The target was a VapC family toxin of a type II toxin-antitoxin system from Sphingomonadaceae.

Target sequence: MILADSSIWIDHLRDTDRDMAAMLNAGRILTHPFIIGEIALGSMRNRRTILHMLRRLPEVVQARNAEVDMLIEQIPLFNLGIGYIDAHLLVSARLTPGSSIWTRDRRLLQAAALLGVDRHMDRPH

Starting nanobody, numbered sequentially along its chain: QVQLVESGGGMVQPGGSLRLSCAASGFTSSDYNSHWVRRAPGKGPEWVSTITSSSSFISYADSVEGRFTISRDNAKNTLYLQMNSLKPEDTALYYCAKTNVASRKLGDFYWGQGTQVTVSS

In silico complex, binder last:
């Protein structure tokens, strides 16, 4: 199961990504409320249909603020060049068995490897 | 019950080499990603390298790629970092870390105490 970050979704919605389309059809894509919120702040065609689809996808176990704050200090996750929403995605993926993060941001992928939730693609390194 | 013990740090001149070791006990190697992370004086942590539990993927930070090599000896349950062409900016406390990829517990992250590497002329 794959949790794709906002940039992966935005790129797919502008120009269909074959891997995303295949994974969606196979039921392999998870959502997070913060990803849906970030997409919803953007400009999009067919807004109602897209948001309805996103809200019906399976969700990761959503990390609580206390859990995220704890791991920020314990790993640590600070000074890695990631944002607070990124930390929520990472800890939520950690809590969700069989899930991994799909991102093109090298800093987020490096943090994902520290939490054992990284997904390695041949090229996007 | 689990322990990670780093060794092999020391002082070296620029252009020199060191090999760090991390002896692990209480780990099943197939269940863990293994990492090197460093902390320079007065700075936050910097991820250096990862080798996955299956060794199917090895990655490096841009700052060390081509100079450092991560490797593992499963028979000895030991992780290595070969550091070549060392620079003053490589001066840091180097930590071995392991991340359980099977259990997904929030507390299944393990760190050693670190080994100091100092690169100075």
């Amino acid at each position: 199961m794959i949790l794709a970050d906002s940039s992966i979704w935005i790129d797919h919605l502008r120009d269909t990504d074959r891997d995303m389309a295949a994974m969606l059809n196979a039921g392999r894509i998870l959502t997070h409320p913060f990803i849906i919120g970030e997409i919803a702040l953007g400009s999009m065609r067919n807004r109602r249909t897209i948001l309805h689809m996103l809200r019906r996808l399976p969700e990761v176990v959503q990390a609580r603020n206390a859990e995220v704050d704890m791991l920020i200090e314990q790993i640590p996750l600070f000074n890695l060049g990631i944002g607070y929403i990124d930390a929520h995605l990472l800890v939520s993926a950690r809590l969700t068995p069989g899930s991994s993060i799909w991102t093109r941001d090298r800093r987020l992928l490096q943090a994902a490897a520290l939490l054992g939730v990284d997904r390695h693609m041949d090229r996007p390194h | 019950q689990v322990q990670l013990v780093e060794s092999g740090g020391g002082m070296v001149q620029p252009g020199g080499s060191l090999r760090l070791s991390c002896a692990a006990s209480g780990f099943t190697s197939s269940d863990y990603n293994s990492h090197w992370v460093r902390r320079a004086p007065g700075k936050g942590p910097e991820w250096v390298s990862t080798i996955t539990s299956s060794s199917s993927f090895i990655s490096y930070a841009d700052s060390v790629e081509g100079r450092f090599t991560i490797s593992r000896d499963n028979a000895k349950n030991t992780l290595y970092l070969q550091m070549n062409s060392l620079k003053p900016e490589d001066t840091a406390l180097y930590y071995c870390a392991k991340t359980n990829v099977a259990s997904r517990k929030l507390g299944d992250f393990y760190w050693g105490q670190g080994t100091q590497v100092t690169v100075s002329s």

Every gain, loss or lack of change described here, like every structure, was computed rather than measured.

## Variant 1: positions 99 and 104

The binder's CDR3 loop received valine in place of Thr99 and glutamine in place of Arg104. Both original residues hydrogen-bonded to the target's backbone, threonine at Leu114 and arginine at Ala93, Thr96 and Ser99. The pair was predicted to diminish binding sharply, and no reliable complex emerged. Valine lacks a hydroxyl and glutamine has less reach than arginine, so either swap could have broken these bonds.

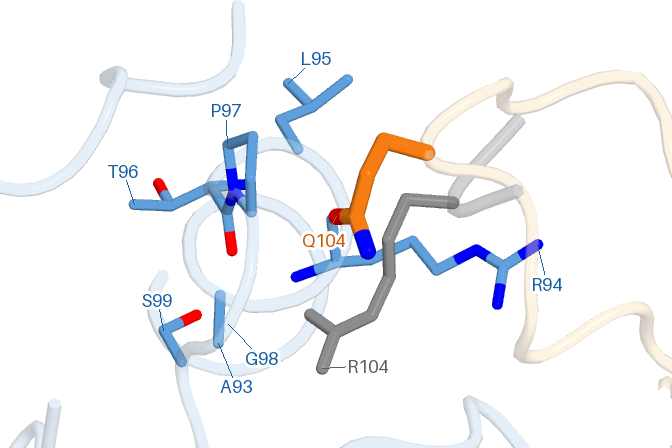
Glutamine in place of Arg104 near target residues 93 to 99, with the old side chain gray, the new one orange and the target blue. Dashes in these pictures mark polar contacts in a single prediction; only those that persist from model to model count as bonds in the text.

## Variant 2: positions 52 and 106

Glutamine in place of Thr52, which grazed the target's His120, accompanied threonine in place of Leu106, which rested against its helical residues Glu67, Met70 and Leu95. Predicted binding fell steeply, leaving the binder's placement uncertain. A small polar residue may have covered leucine's largely nonpolar site poorly, although neither swap was tested alone.

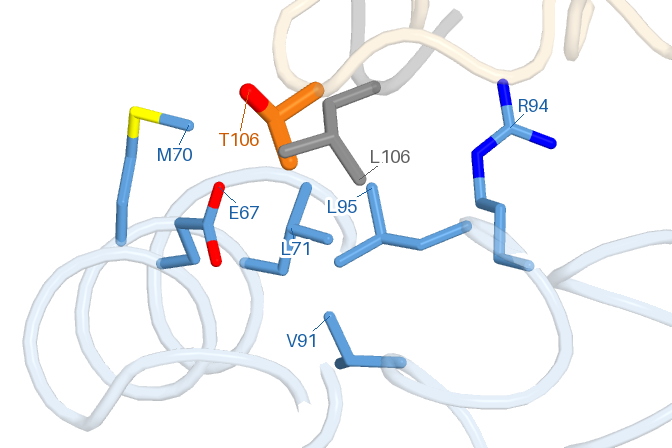
Threonine in place of Leu106, with target Glu67, Met70 and Leu95.

## Variant 3: position 105

Aspartate was introduced in place of Lys105, whose backbone hydrogen-bonded to the target's Arg94. The charge reversal left predicted binding essentially unchanged. That bond persisted and binder Leu106 gained contact with the same arginine, suggesting that charge here mattered little.

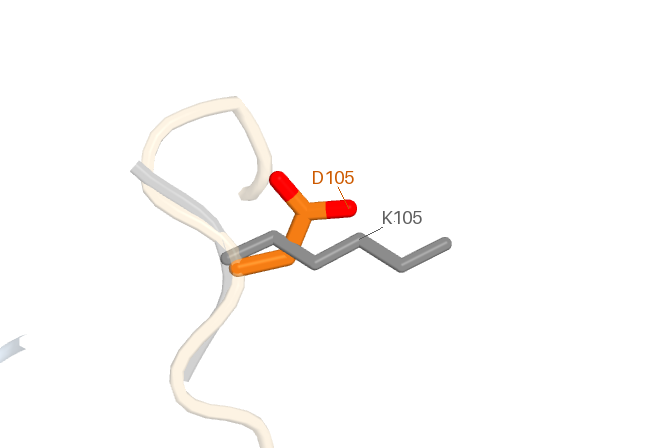
Aspartate in place of the binder's Lys105.

## Variant 4: position 101

This variant carried tryptophan in place of Val101, a CDR3 residue lying against target Gly116. The swap was predicted to diminish binding. No dependable pose was found, perhaps because the bulky indole could not fit so near the target's backbone.

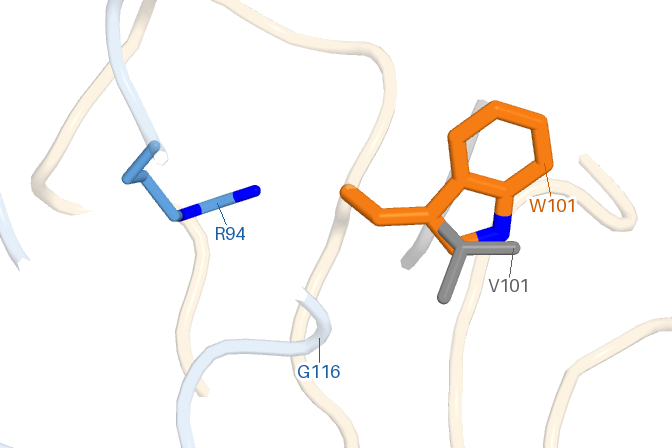
Tryptophan in place of Val101, with target Arg94 and Gly116.

## Variant 5: positions 56 and 100

Asparagine in place of Ser56, which had no stable target contact, was combined with serine in place of Asn100, whose backbone bonded to target Arg94. Together they were predicted to boost binding, and this variant replaced the starting sequence as the working design. Ser100 kept the bond, Asn56 brushed target His120, and binder Phe57 gained contact with target Ala113. The smaller serine may have helped CDR3 settle, but its contribution was not isolated.

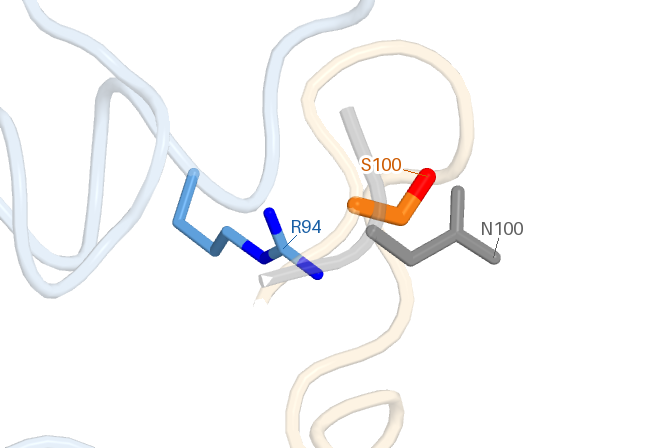
Serine in place of Asn100, beside target Arg94.

## Variant 6: positions 54 and 56

CDR2 received threonine in place of Ser54 and serine in place of Asn56, both of which had lightly touched target His120. Predicted binding held steady, and the working design was retained. Ser56 still grazed the histidine, whereas Thr54 made no lasting contact. Tolerance of this reversal at 56 hinted that Ser100 accounted for the preceding gain.

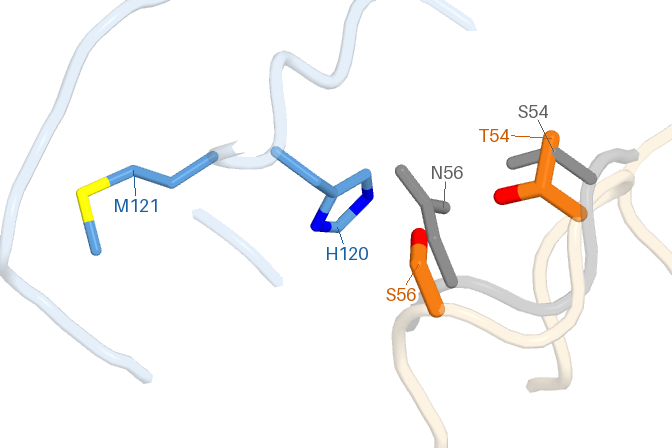
Threonine in place of Ser54 and serine in place of Asn56, near target His120 and Met121.

## Variant 7: positions 103 and 109

The swaps were asparagine in place of Ser103, whose backbone bonded to target Arg94, and methionine in place of Phe109, which lay against target Ile75. Their predicted effect on binding was neutral, and neither was kept. Asn103 only skimmed the arginine, while binder Arg104 gained a bond to the backbone of target Gly116. Methionine preserved the isoleucine contact, plausibly because it too is large and nonpolar.

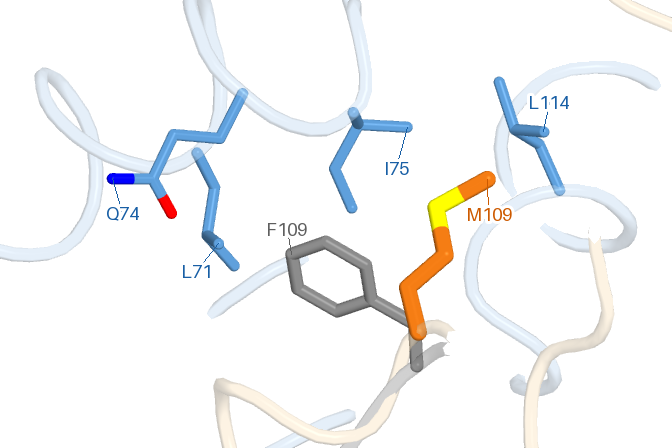
Methionine in place of Phe109, with target Leu71, Gln74, Ile75 and Leu114.

## Variant 8: positions 100 and 109

Methionine in place of Phe109, beside target Ile75, was now paired with tryptophan in place of Ser100, a backbone partner of target Arg94. A large loss of binding was predicted, with no credible pose. Since methionine had been tolerated in the previous variant, crowding by tryptophan was the likelier cause.

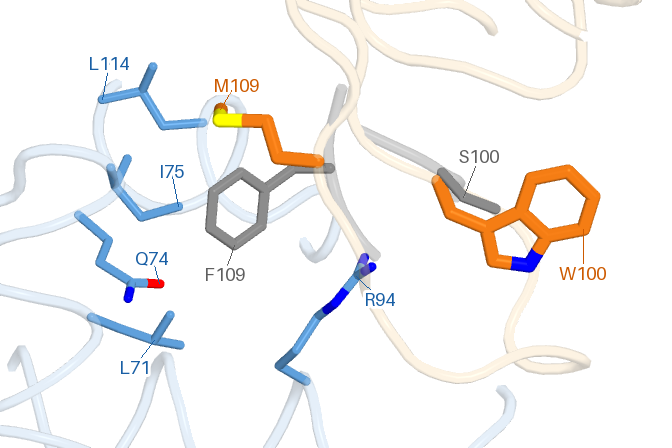
Tryptophan in place of Ser100 and methionine in place of Phe109, overlaid on the earlier pose near target Ile75 and Arg94.

## Variant 9: position 106

Phenylalanine was tried in place of Leu106, which nestled among the target's Glu67, Met70, Arg94 and Leu95. This was predicted to diminish binding. The ring additionally reached target Leu71 and Val91 but lost Arg94, which binder Phe109 now touched. The site apparently suited leucine's branched shape better than a broad, rigid ring.

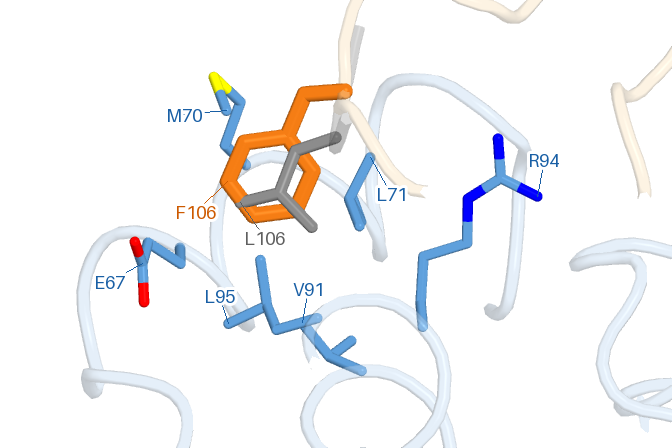
Phenylalanine in place of Leu106, among target Glu67, Met70, Leu71, Val91, Arg94 and Leu95.

## Variant 10: position 109

Tyrosine in place of Phe109 added a hydroxyl to the ring adjoining target Ile75. Modelled binding remained comparable, so phenylalanine stayed. Tyrosine made the same contact, and its hydroxyl seemed to be accommodated without benefit.

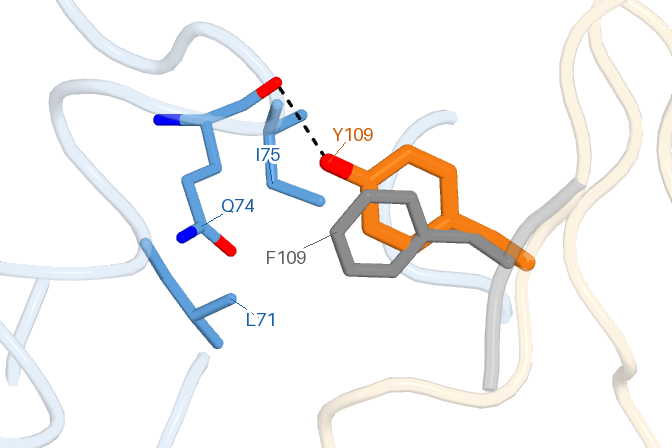
Tyrosine in place of Phe109, with target Leu71, Gln74 and Ile75.

## Variant 11: positions 106 and 108

Methionine in place of Leu106 altered the contact with target Glu67, Met70, Arg94 and Leu95, while glutamate in place of Asp108 lengthened a residue that scarcely reached that arginine. The combination was predicted to diminish binding greatly, and the binder could not be placed reliably. Loss of leucine's shape would fit the earlier results, although glutamate may also have contributed.

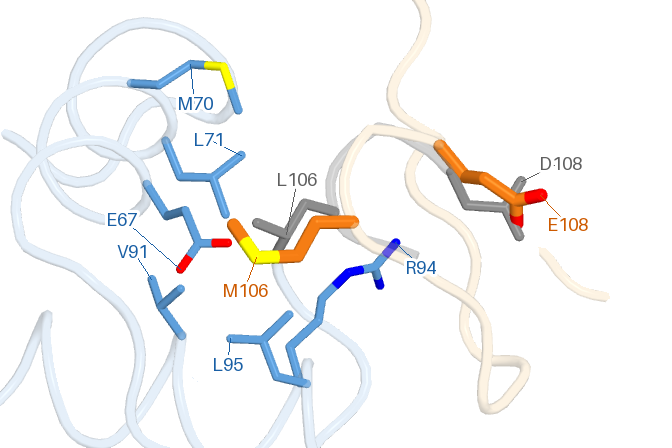
Methionine in place of Leu106 and glutamate in place of Asp108, near target Met70, Arg94 and Leu95.

## Variant 12: position 35

In CDR1, leucine stood in place of His35, which had leaned on target Leu114. Predicted binding declined. Leu35 made only glancing contact with target Ala113 and Leu114, and binder Asn33 lost its hydrogen bonds to target Ala113 and Asp118. In the framework, Val37 reached target Leu114, and Pro45 exchanged target Phe78 for Leu80 and Leu114. Histidine may therefore have kept the surrounding interface aligned.

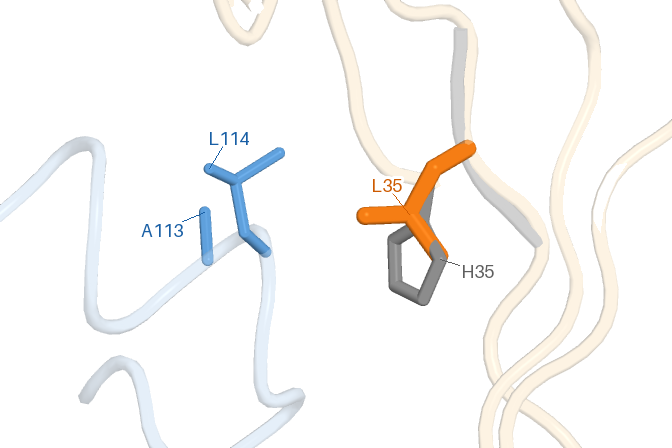
Leucine in place of His35 near target Ala113 and Leu114, with the old binder overlaid on the new pose.

## Variant 13: position 105

Alanine in place of Lys105 shortened a residue that bonded to target Arg94 through its backbone. The swap was predicted to diminish binding. The bond survived, so the contacts did not explain why alanine fared worse than lysine or aspartate.

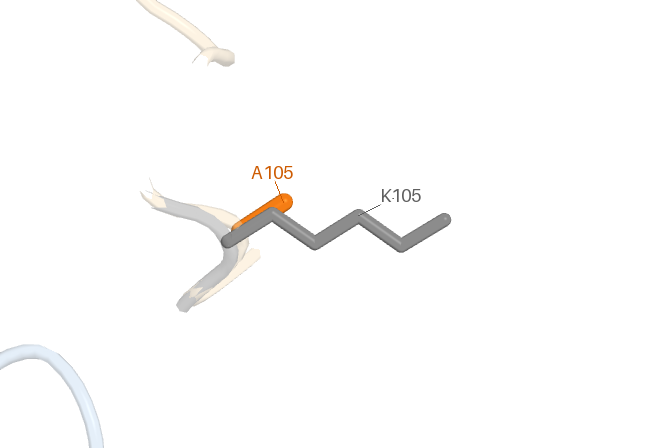
Alanine in place of the binder's Lys105.

## Variant 14: positions 28 and 105

Asparagine in place of Thr28, which lacked a steady target contact, came with serine in place of Lys105, a backbone partner of target Arg94. A boost in binding was predicted, and both entered the working design.

Asn28 remained unengaged, but Ser105 added a backbone-to-backbone bond with target Arg94, which also bonded to the backbone of binder Gly107. Binder Arg104 gained contact with target Thr96 and Pro97 while losing its bond to Ala93, and binder Val101 left target Gly116. Serine may have favored a better-fitting loop conformation, though the swaps were not separated.

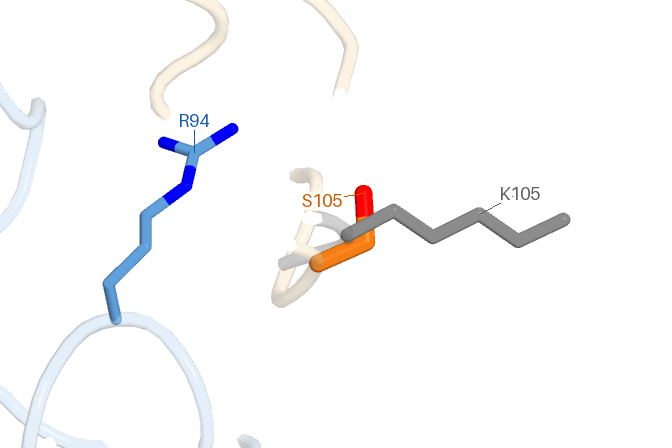
Serine in place of Lys105, beside target Arg94.

## Variant 15: position 57

CDR2 received leucine in place of Phe57, which lay against Leu109 and Ala113 on a target helix. This swap was predicted to boost binding and was carried forward. Leucine retained only the contact with target Leu109, suggesting that a compact nonpolar group fitted more comfortably despite touching less.

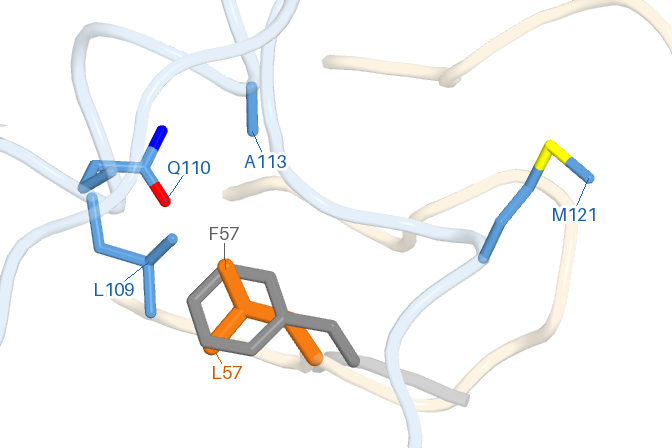
Leucine in place of Phe57, with target Leu109, Gln110, Ala113 and Met121.

## Variant 16: positions 57 and 109

Phenylalanine returned in place of Leu57, next to target Leu109, alongside isoleucine in place of the binder's Phe109, which by then touched target Ile75, Arg94 and Leu115. Predicted binding dropped markedly, and no trustworthy complex formed. Because earlier working designs had accommodated Phe57, isoleucine was the likelier reason for the lost pose, perhaps being too short and branched to span the site.

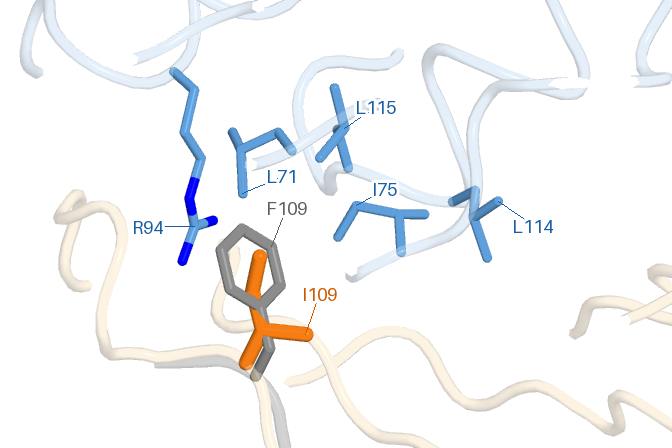
Isoleucine in place of Phe109, with target Ile75, Arg94 and Leu115.

## Variant 17: positions 33 and 100

Methionine in place of Asn33 was paired with tyrosine in place of Ser100. The asparagine had hydrogen-bonded to target Asp118 and the Ala113 backbone, and the serine's backbone to target Arg94. These swaps were predicted to diminish binding severely, leaving no well-defined pose. Methionine could not reproduce the amide's bonds and tyrosine may have crowded CDR3, so either could have been responsible.

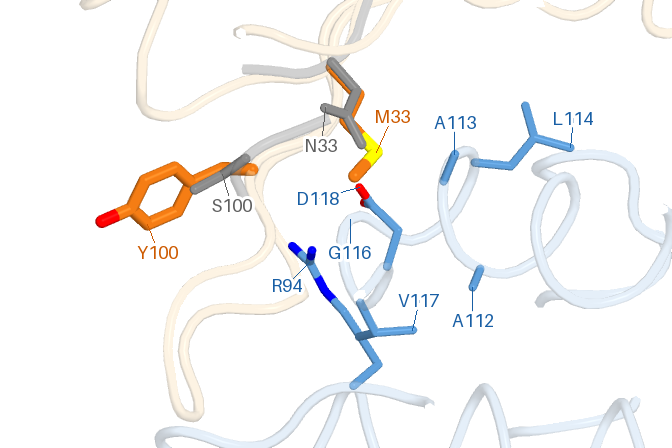
Methionine in place of Asn33 and tyrosine in place of Ser100, overlaid on the earlier pose near target Arg94, Ala113 and Asp118.

## The resulting design and the target's preferences

Variant 15 was the best design overall, carrying Asn28, Asn56, Leu57, Ser100 and Ser105. Its interface was modelled with confidence, and its swaps together were predicted to boost binding greatly over the start.

Final sequence: QVQLVESGGGMVQPGGSLRLSCAASGFNSSDYNSHWVRRAPGKGPEWVSTITSSSNLISYADSVEGRFTISRDNAKNTLYLQMNSLKPEDTALYYCAKTSVASRSLGDFYWGQGTQVTVSS

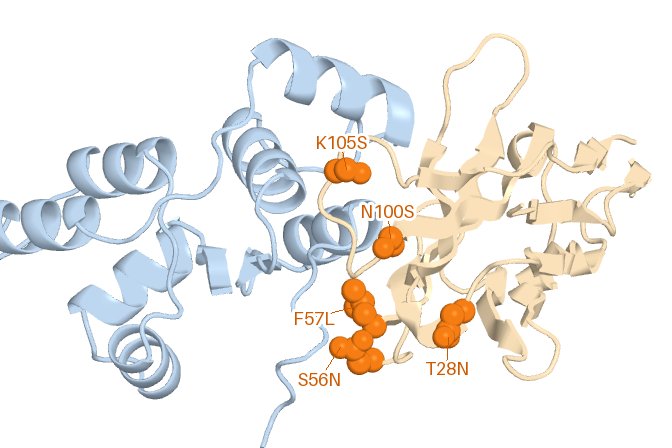
The final complex, with the target pale blue, the binder pale orange and side chains that differ from the start as orange spheres.

The predictions favored a CDR3 that engaged target Arg94 through its backbone, with serines at binder positions 100, 103 and 105, while Thr99 and Arg104 bonded to the target's backbone. Nonpolar contacts accompanied this network. Binder position 106 did best with leucine against target Met70 and Leu95, whereas position 109, against target Ile75, accepted phenylalanine, tyrosine and apparently methionine.

Outside CDR3, the favored binder kept Asn33 for hydrogen bonding, His35 against target Leu114, and a compact leucine at 57. Its framework residues Pro45, Trp47 and Trp111 supplied further packing, and its Thr50 and Ser59 bonded to target Gln110, although these five were never varied.

The predictions argued against leucine at binder position 35, tryptophan at 101, alanine at 105 and phenylalanine at 106. Less directly, through paired swaps, they also disfavored large aromatics at 100, isoleucine at 109, other replacements for Leu106, and changes to the hydrogen-bonding side chains at 33, 99 and 104.